# A nanobody against ribosomal protein eL31, round by round

Our starting design is a nanobody of 126 residues that sits against a β-sheet edge and a neighbouring helix of eL31, a large ribosomal subunit protein from a Candidatus Lokiarchaeota archaeon. Every structure and outcome here is a computed prediction, untested by experiment.

Target: MDERIYTVPLRKVYWTGSKRKRANRAVKEVKQFVDRHMKPDFLLIEQEVNQKIWSRGIEKPPRKLRIRATKNAENLVRVYLAEG

Starting nanobody: QVQLQESGGGLVQAGGSLRLSCAASGSIENFGLIGWYRQAPGKEREFVAGIINGRFPVYADSVKGRFTISRDNAKNTVYLQMNSLKPEDTAVYYCAVAEKGHRIIITGPPNPGLYWGQGTQVTVSS

Numbering runs sequentially along each chain, without an antibody scheme, and residues are the binder's unless marked as the target's.

CDR3 pairs like an extra strand with the target's D41 and L43, while its R103 forms a salt bridge with target D35 on the helix. CDR2 covers the target's F42, L76 and E74. Each round mutates the running best, initially this design.

## Round 1

We begin with I52→W/R55→H/F56→K/I106→V. I52 rests on target F42, E74 and L76, R55 and F56 meet target E74, and I106 lies against target F42 and L44.

The predicted effect is strongly negative. No reliable pose emerges, so we can only suspect that tryptophan crowds the space isoleucine filled.

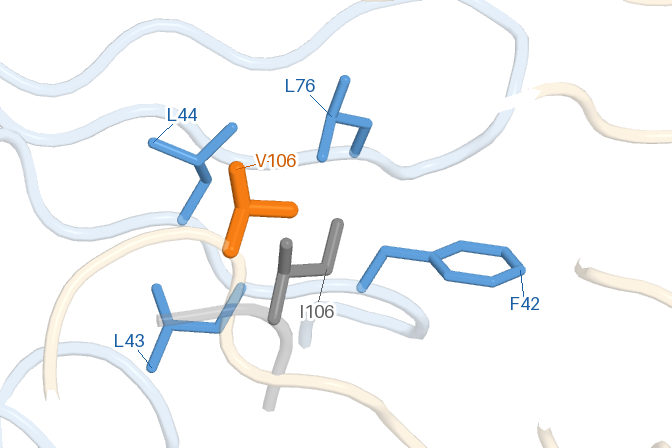
I106→V near target F42, L43 and L44, with the variant laid onto the earlier pose and the old side chain gray, the new orange and the target blue. The close-ups each come from a single predicted structure, whose polar contacts are dashed; the description keeps to bonds found in a majority of the models.

## Round 2

Next comes G32→Y/I52→D/F56→D/Y59→W. G32 grazes target F42, I52 and F56 flank target E74, and Y59 hydrogen-bonds to target R78 through backbone.

The variant scores far below the start. Its placement is uncertain, but aspartates beside a glutamate and a hydrophobic patch are plausible culprits.

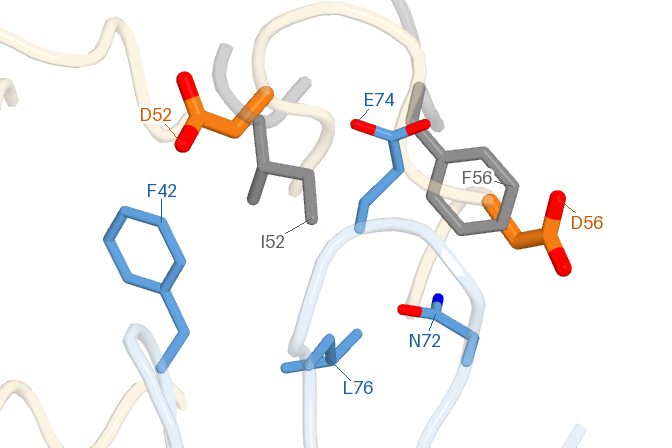
I52→D and F56→D near target F42, E74 and L76.

## Round 3

Now we try G32→S/V58→L/I105→D/T107→I. G32 skims target F42, V58 touches target L76, I105 leans on target K31, and T107 meets target L44 and the I45 backbone.

The modelled interaction gets stronger, and this becomes the running best. S32 packs against target F42, L58 reaches target L44, and D105 forms a salt bridge with target K31. I107 keeps the packing without the hydrogen bond. Together, these gains seem to outweigh lost contacts, including those to target R78.

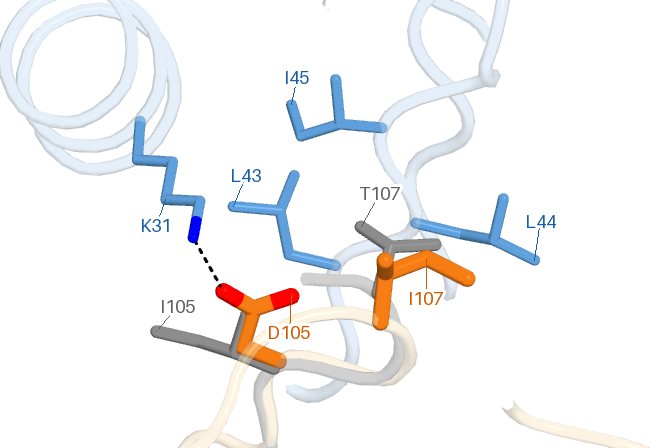
T107→I and I105→D near target K31, L44 and I45.

## Round 4

S32→D/R55→Q alters a contact with target F42 and the salt bridge to target E74.

This is predicted to be very harmful. The model cannot place the binder confidently; perhaps the loops become too negative for this acidic neighbourhood.

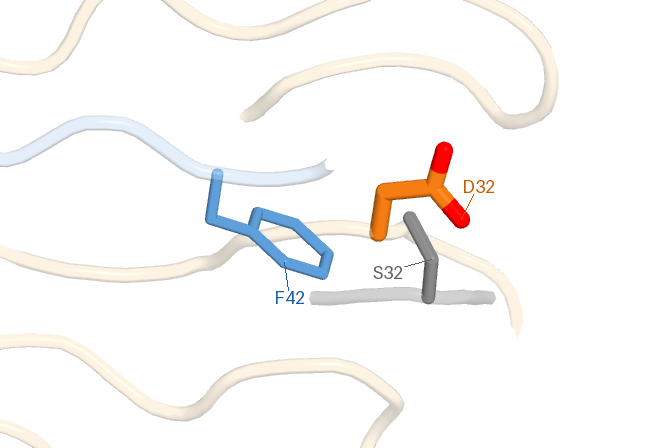
S32→D beside target F42.

## Round 5

Consider I34→L/F56→Y/I104→V/G108→D. I34 and G108 have no stable partners, F56 covers target E74 and L76, and I104 pairs with the target strand beside F42.

The variant comes out ahead in the prediction and is carried forward. Y56 and V104 preserve the old contacts, L34 makes none, and D108 adds a salt bridge to target K31. That bridge is a likely contributor, though it is not tested alone.

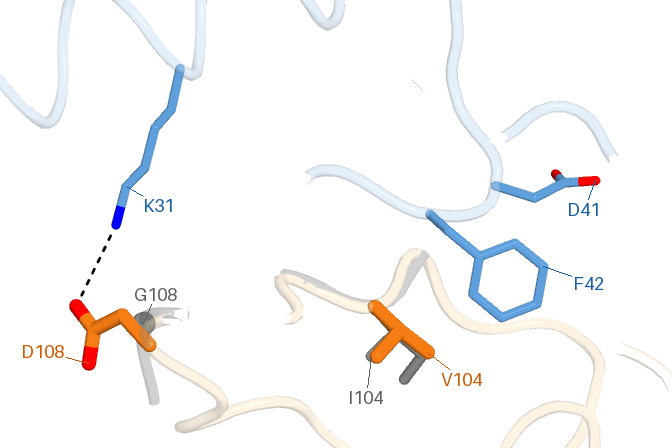
I104→V and G108→D near target K31, D41 and F42.

## Round 6

I52→P/N53→G/Y56→D/I106→E changes CDR2 residues around target F42, E74 and L76, plus an isoleucine lying on target L43 and L44.

The modelled interaction gets much weaker, with no trustworthy pose. Stripping hydrophobic cover while adding acids probably suits this surface poorly.

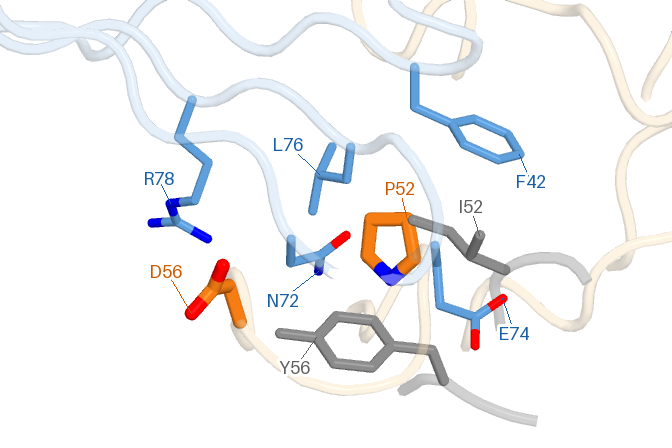
I52→P and Y56→D near target F42, E74 and L76.

## Round 7

I52→Y/I106→M replaces the isoleucine on target F42 and L76 and the one on target L43 and L44.

It falls far behind in the prediction and finds no convincing pose. Both replacements can pack against hydrophobic groups, which suggests that shape matters too.

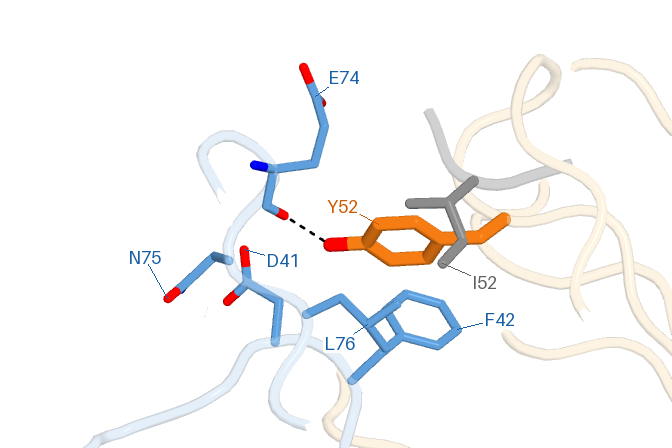
I52→Y near target F42, E74 and L76.

## Round 8

Here we have L58→I/R103→G/V104→L/D108→E. L58 touches target L44 and L76, V104 pairs with the target strand, and R103 and D108 bridge to target D35 and K31 respectively.

The result scores well below the running best. Strand pairing survives, but both bridges vanish and I58 and I106 lose target L44, losses that may explain the drop.

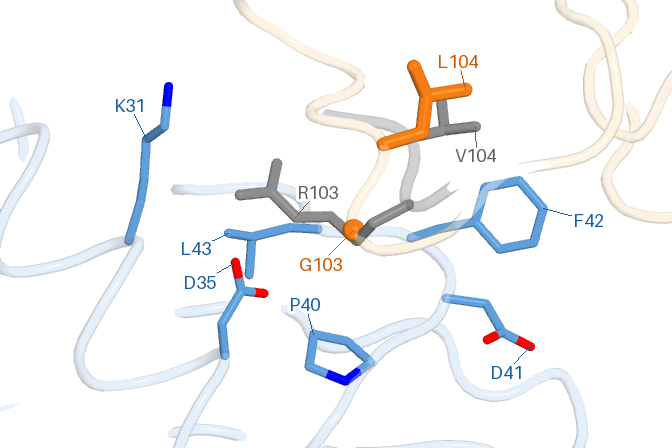
R103→G and V104→L near target D35, D41 and F42.

## Round 9

R103→K/V104→I/I106→H/I107→L reworks the CDR3 stretch running from target D35 past F42 to L44.

The predicted effect is heavily negative. K103 keeps its bridge, but L107 takes over the backbone bond to target L43 from position 106, and D105 leaves target K31 for the like-charged D35. The loop seems to slip out of register.

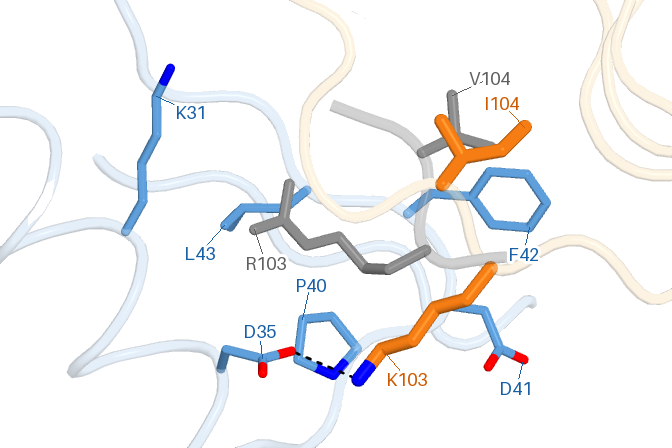
R103→K and V104→I near target D35, F42 and L43.

## Round 10

In R55→H/V104→E/D105→M/D108→Q, the old arginine bridges to target E74, the valine touches target F42, and both aspartates pair with target K31.

Predicted binding weakens sharply, and the pose shifts. M105 takes over the strand pairing, E104 lands by target D35, and both bridges to target K31 disappear. An acid at 104 and a hydrophobe at 105 may invert the pattern this edge prefers.

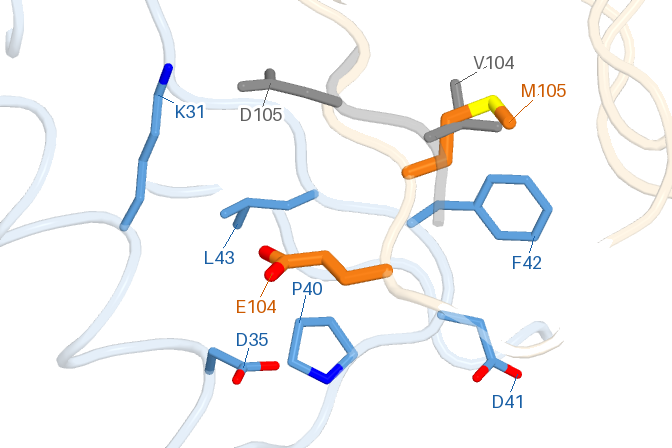
V104→E and D105→M near target K31, D35 and F42, with the old binder laid onto the new pose.

## Round 11

N53→F/Y56→T/R103→N/I107→D touches both loops: N53 and Y56 contact target E74, R103 target D35, and I107 target L44.

This scores far below the running best. Without a dependable pose, we cannot say which mutation matters most.

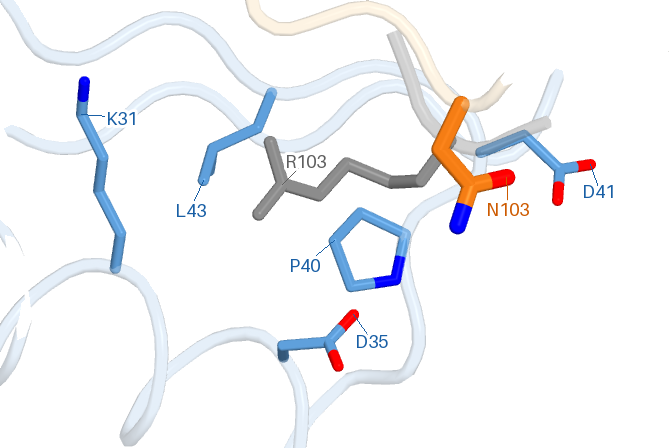
R103→N near target D35, P40 and D41.

## Round 12

P110→G/N111→G changes CDR3 residues with no lasting target contact.

The pair is predicted to be helpful and joins the running best. Neither glycine touches the target, but I106 regains contact with target F42. Added flexibility may let the loop settle, though the contacts offer only a hint.

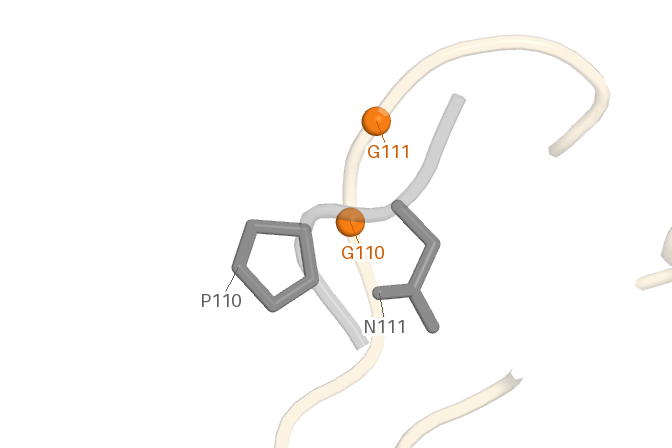
P110→G and N111→G, with no target residue close enough to draw.

## Round 13

With L33→R/L58→Y, we change a residue brushing target F42 and another resting on target L76.

The modelled interaction gets far weaker. R33 now packs on target F42 and Y58 keeps target L76, yet N53 leaves that phenylalanine and D108 loses its bridge. The larger side chains may displace their neighbours.

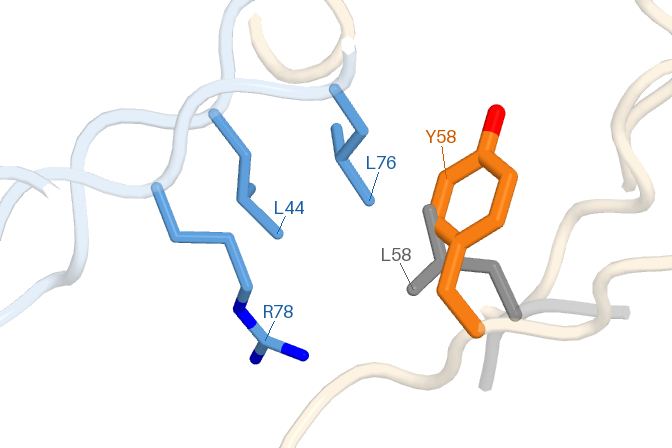
L58→Y near target L44, L76 and R78.

## Round 14

S32→P/N53→D alters residues on target F42; N53 also hydrogen-bonds to target E74.

The prediction puts this far behind. Both still touch target F42, but D53 sets a negative charge beside target E74 where a hydrogen bond was. Repulsion is a likely cause, although proline may contribute.

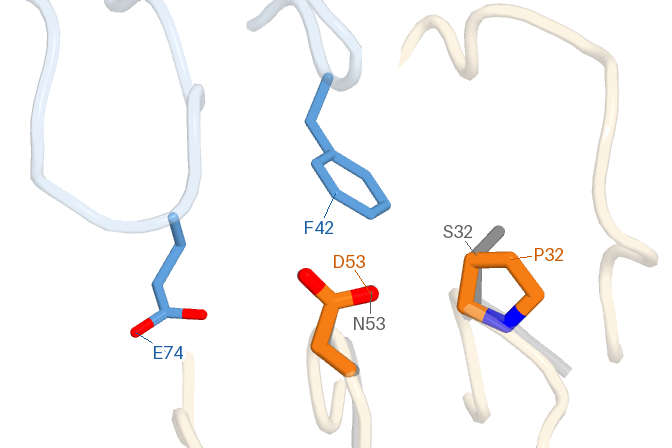
N53→D and S32→P near target F42 and E74.

## Round 15

L33→Y/R55→H revisits a marginal contact with target F42 and the bridge to target E74.

The pair is predicted to be harmless, scoring about level, and the running best stays. Y33 remains peripheral and H55 hydrogen-bonds to target E74. So the bridge looks replaceable, and H55 alone is unlikely to explain rounds 1 and 10.

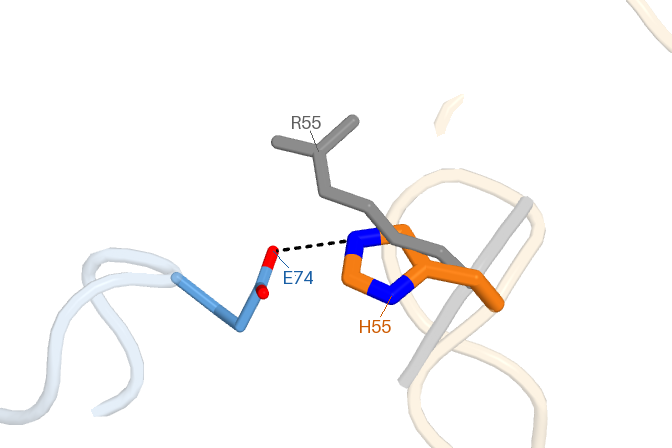
R55→H beside target E74.

## Round 16

V104→Y/D105→W replaces the valine on target F42 and an aspartate paired with target K31.

It is predicted to do substantial harm. Strand pairing holds, but W105 merely packs against target K31 and L43, while N53 and R103 lose packing. Bulk apparently compensates poorly for the charge pair.

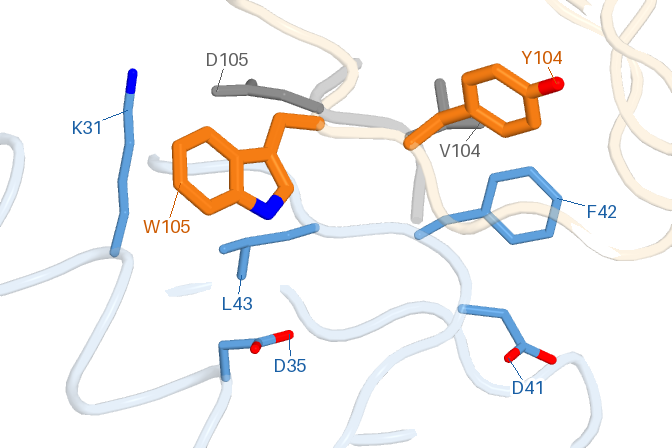
V104→Y and D105→W near target K31, F42 and L43.

## Round 17

Take R103→K/I107→D. R103 bridges to target D35 and lies along target P40, D41 and L43, while I107 covers target L44.

The variant comes out behind in the prediction. K103 keeps the bridge, and D107 turns from target L44 to K31 and I45. Since D108 loses its own bridge, the loop seems to give up packing just to exchange one charge pair for another.

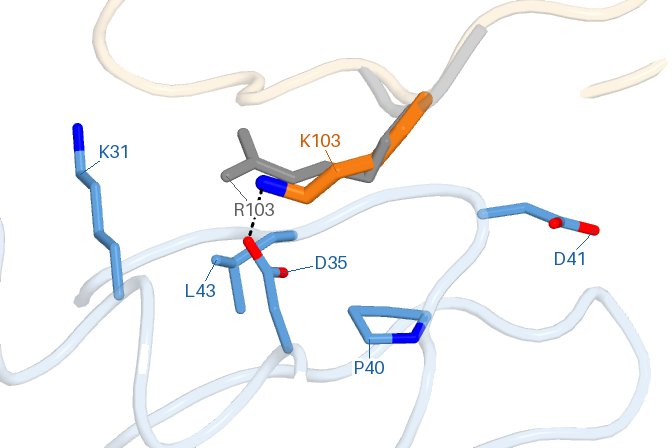
R103→K near target D35, P40 and L43.

## Round 18

I52→K/N53→T/R103→L/I107→V changes contacts with target F42 and E74 in CDR2, and with target D35 and L44 in CDR3.

The predicted effect is severely negative. The pose moves: K52 and R55 turn to target D41, T53 loses contact, and L103 cannot form a salt bridge. CDR2 appears to be drawn off its patch.

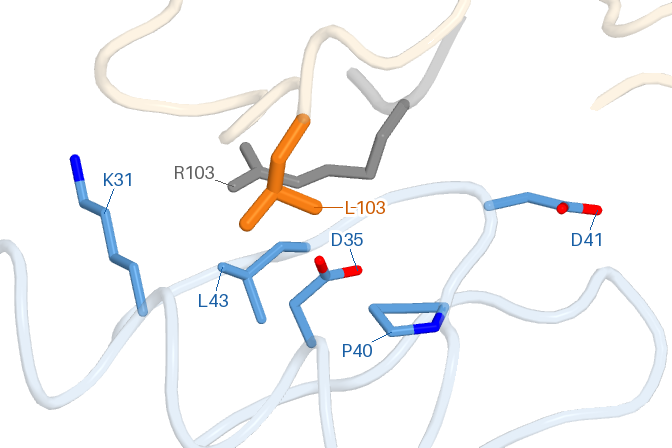
R103→L near target K31, D35 and L43.

## What the target wants

The best design comes from round 12 and carries the mutations of rounds 3, 5 and 12. It scores far above the start, with a confidently predicted interface.

Final nanobody: QVQLQESGGGLVQAGGSLRLSCAASGSIENFSLLGWYRQAPGKEREFVAGIINGRYPLYADSVKGRFTISRDNAKNTVYLQMNSLKPEDTAVYYCAVAEKGHRVDIIDPGGPGLYWGQGTQVTVSS

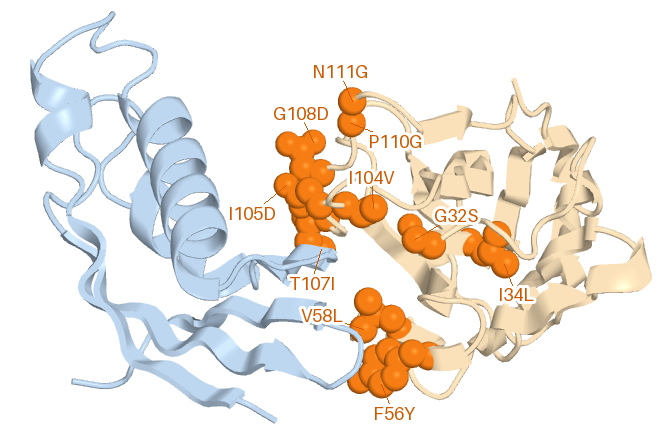
The final complex, with the target pale blue, the binder pale orange and side chains that differ from the start as orange spheres.

The predictions favor a CDR3 whose positions 104 and 106 pair with the target's strand edge, with branched hydrophobes at 104, 106 and 107 covering target F42 and L44. Around them, they favor complementary charges: R103 for target D35, and D105 and D108 for target K31. Glycines at 110 and 111 appear to help indirectly.

On target F42 and L76, they favor I52 and L58, supported by a small S32. Target E74 suits hydrogen-bond donors at 53 and 55, with an aromatic ring at 56.

They argue against acids near target E74 or D35, bulky or charged replacements at 52 and 106, and changes that shift the strand register. Because mutations always came in groups, these preferences remain inferences about each position.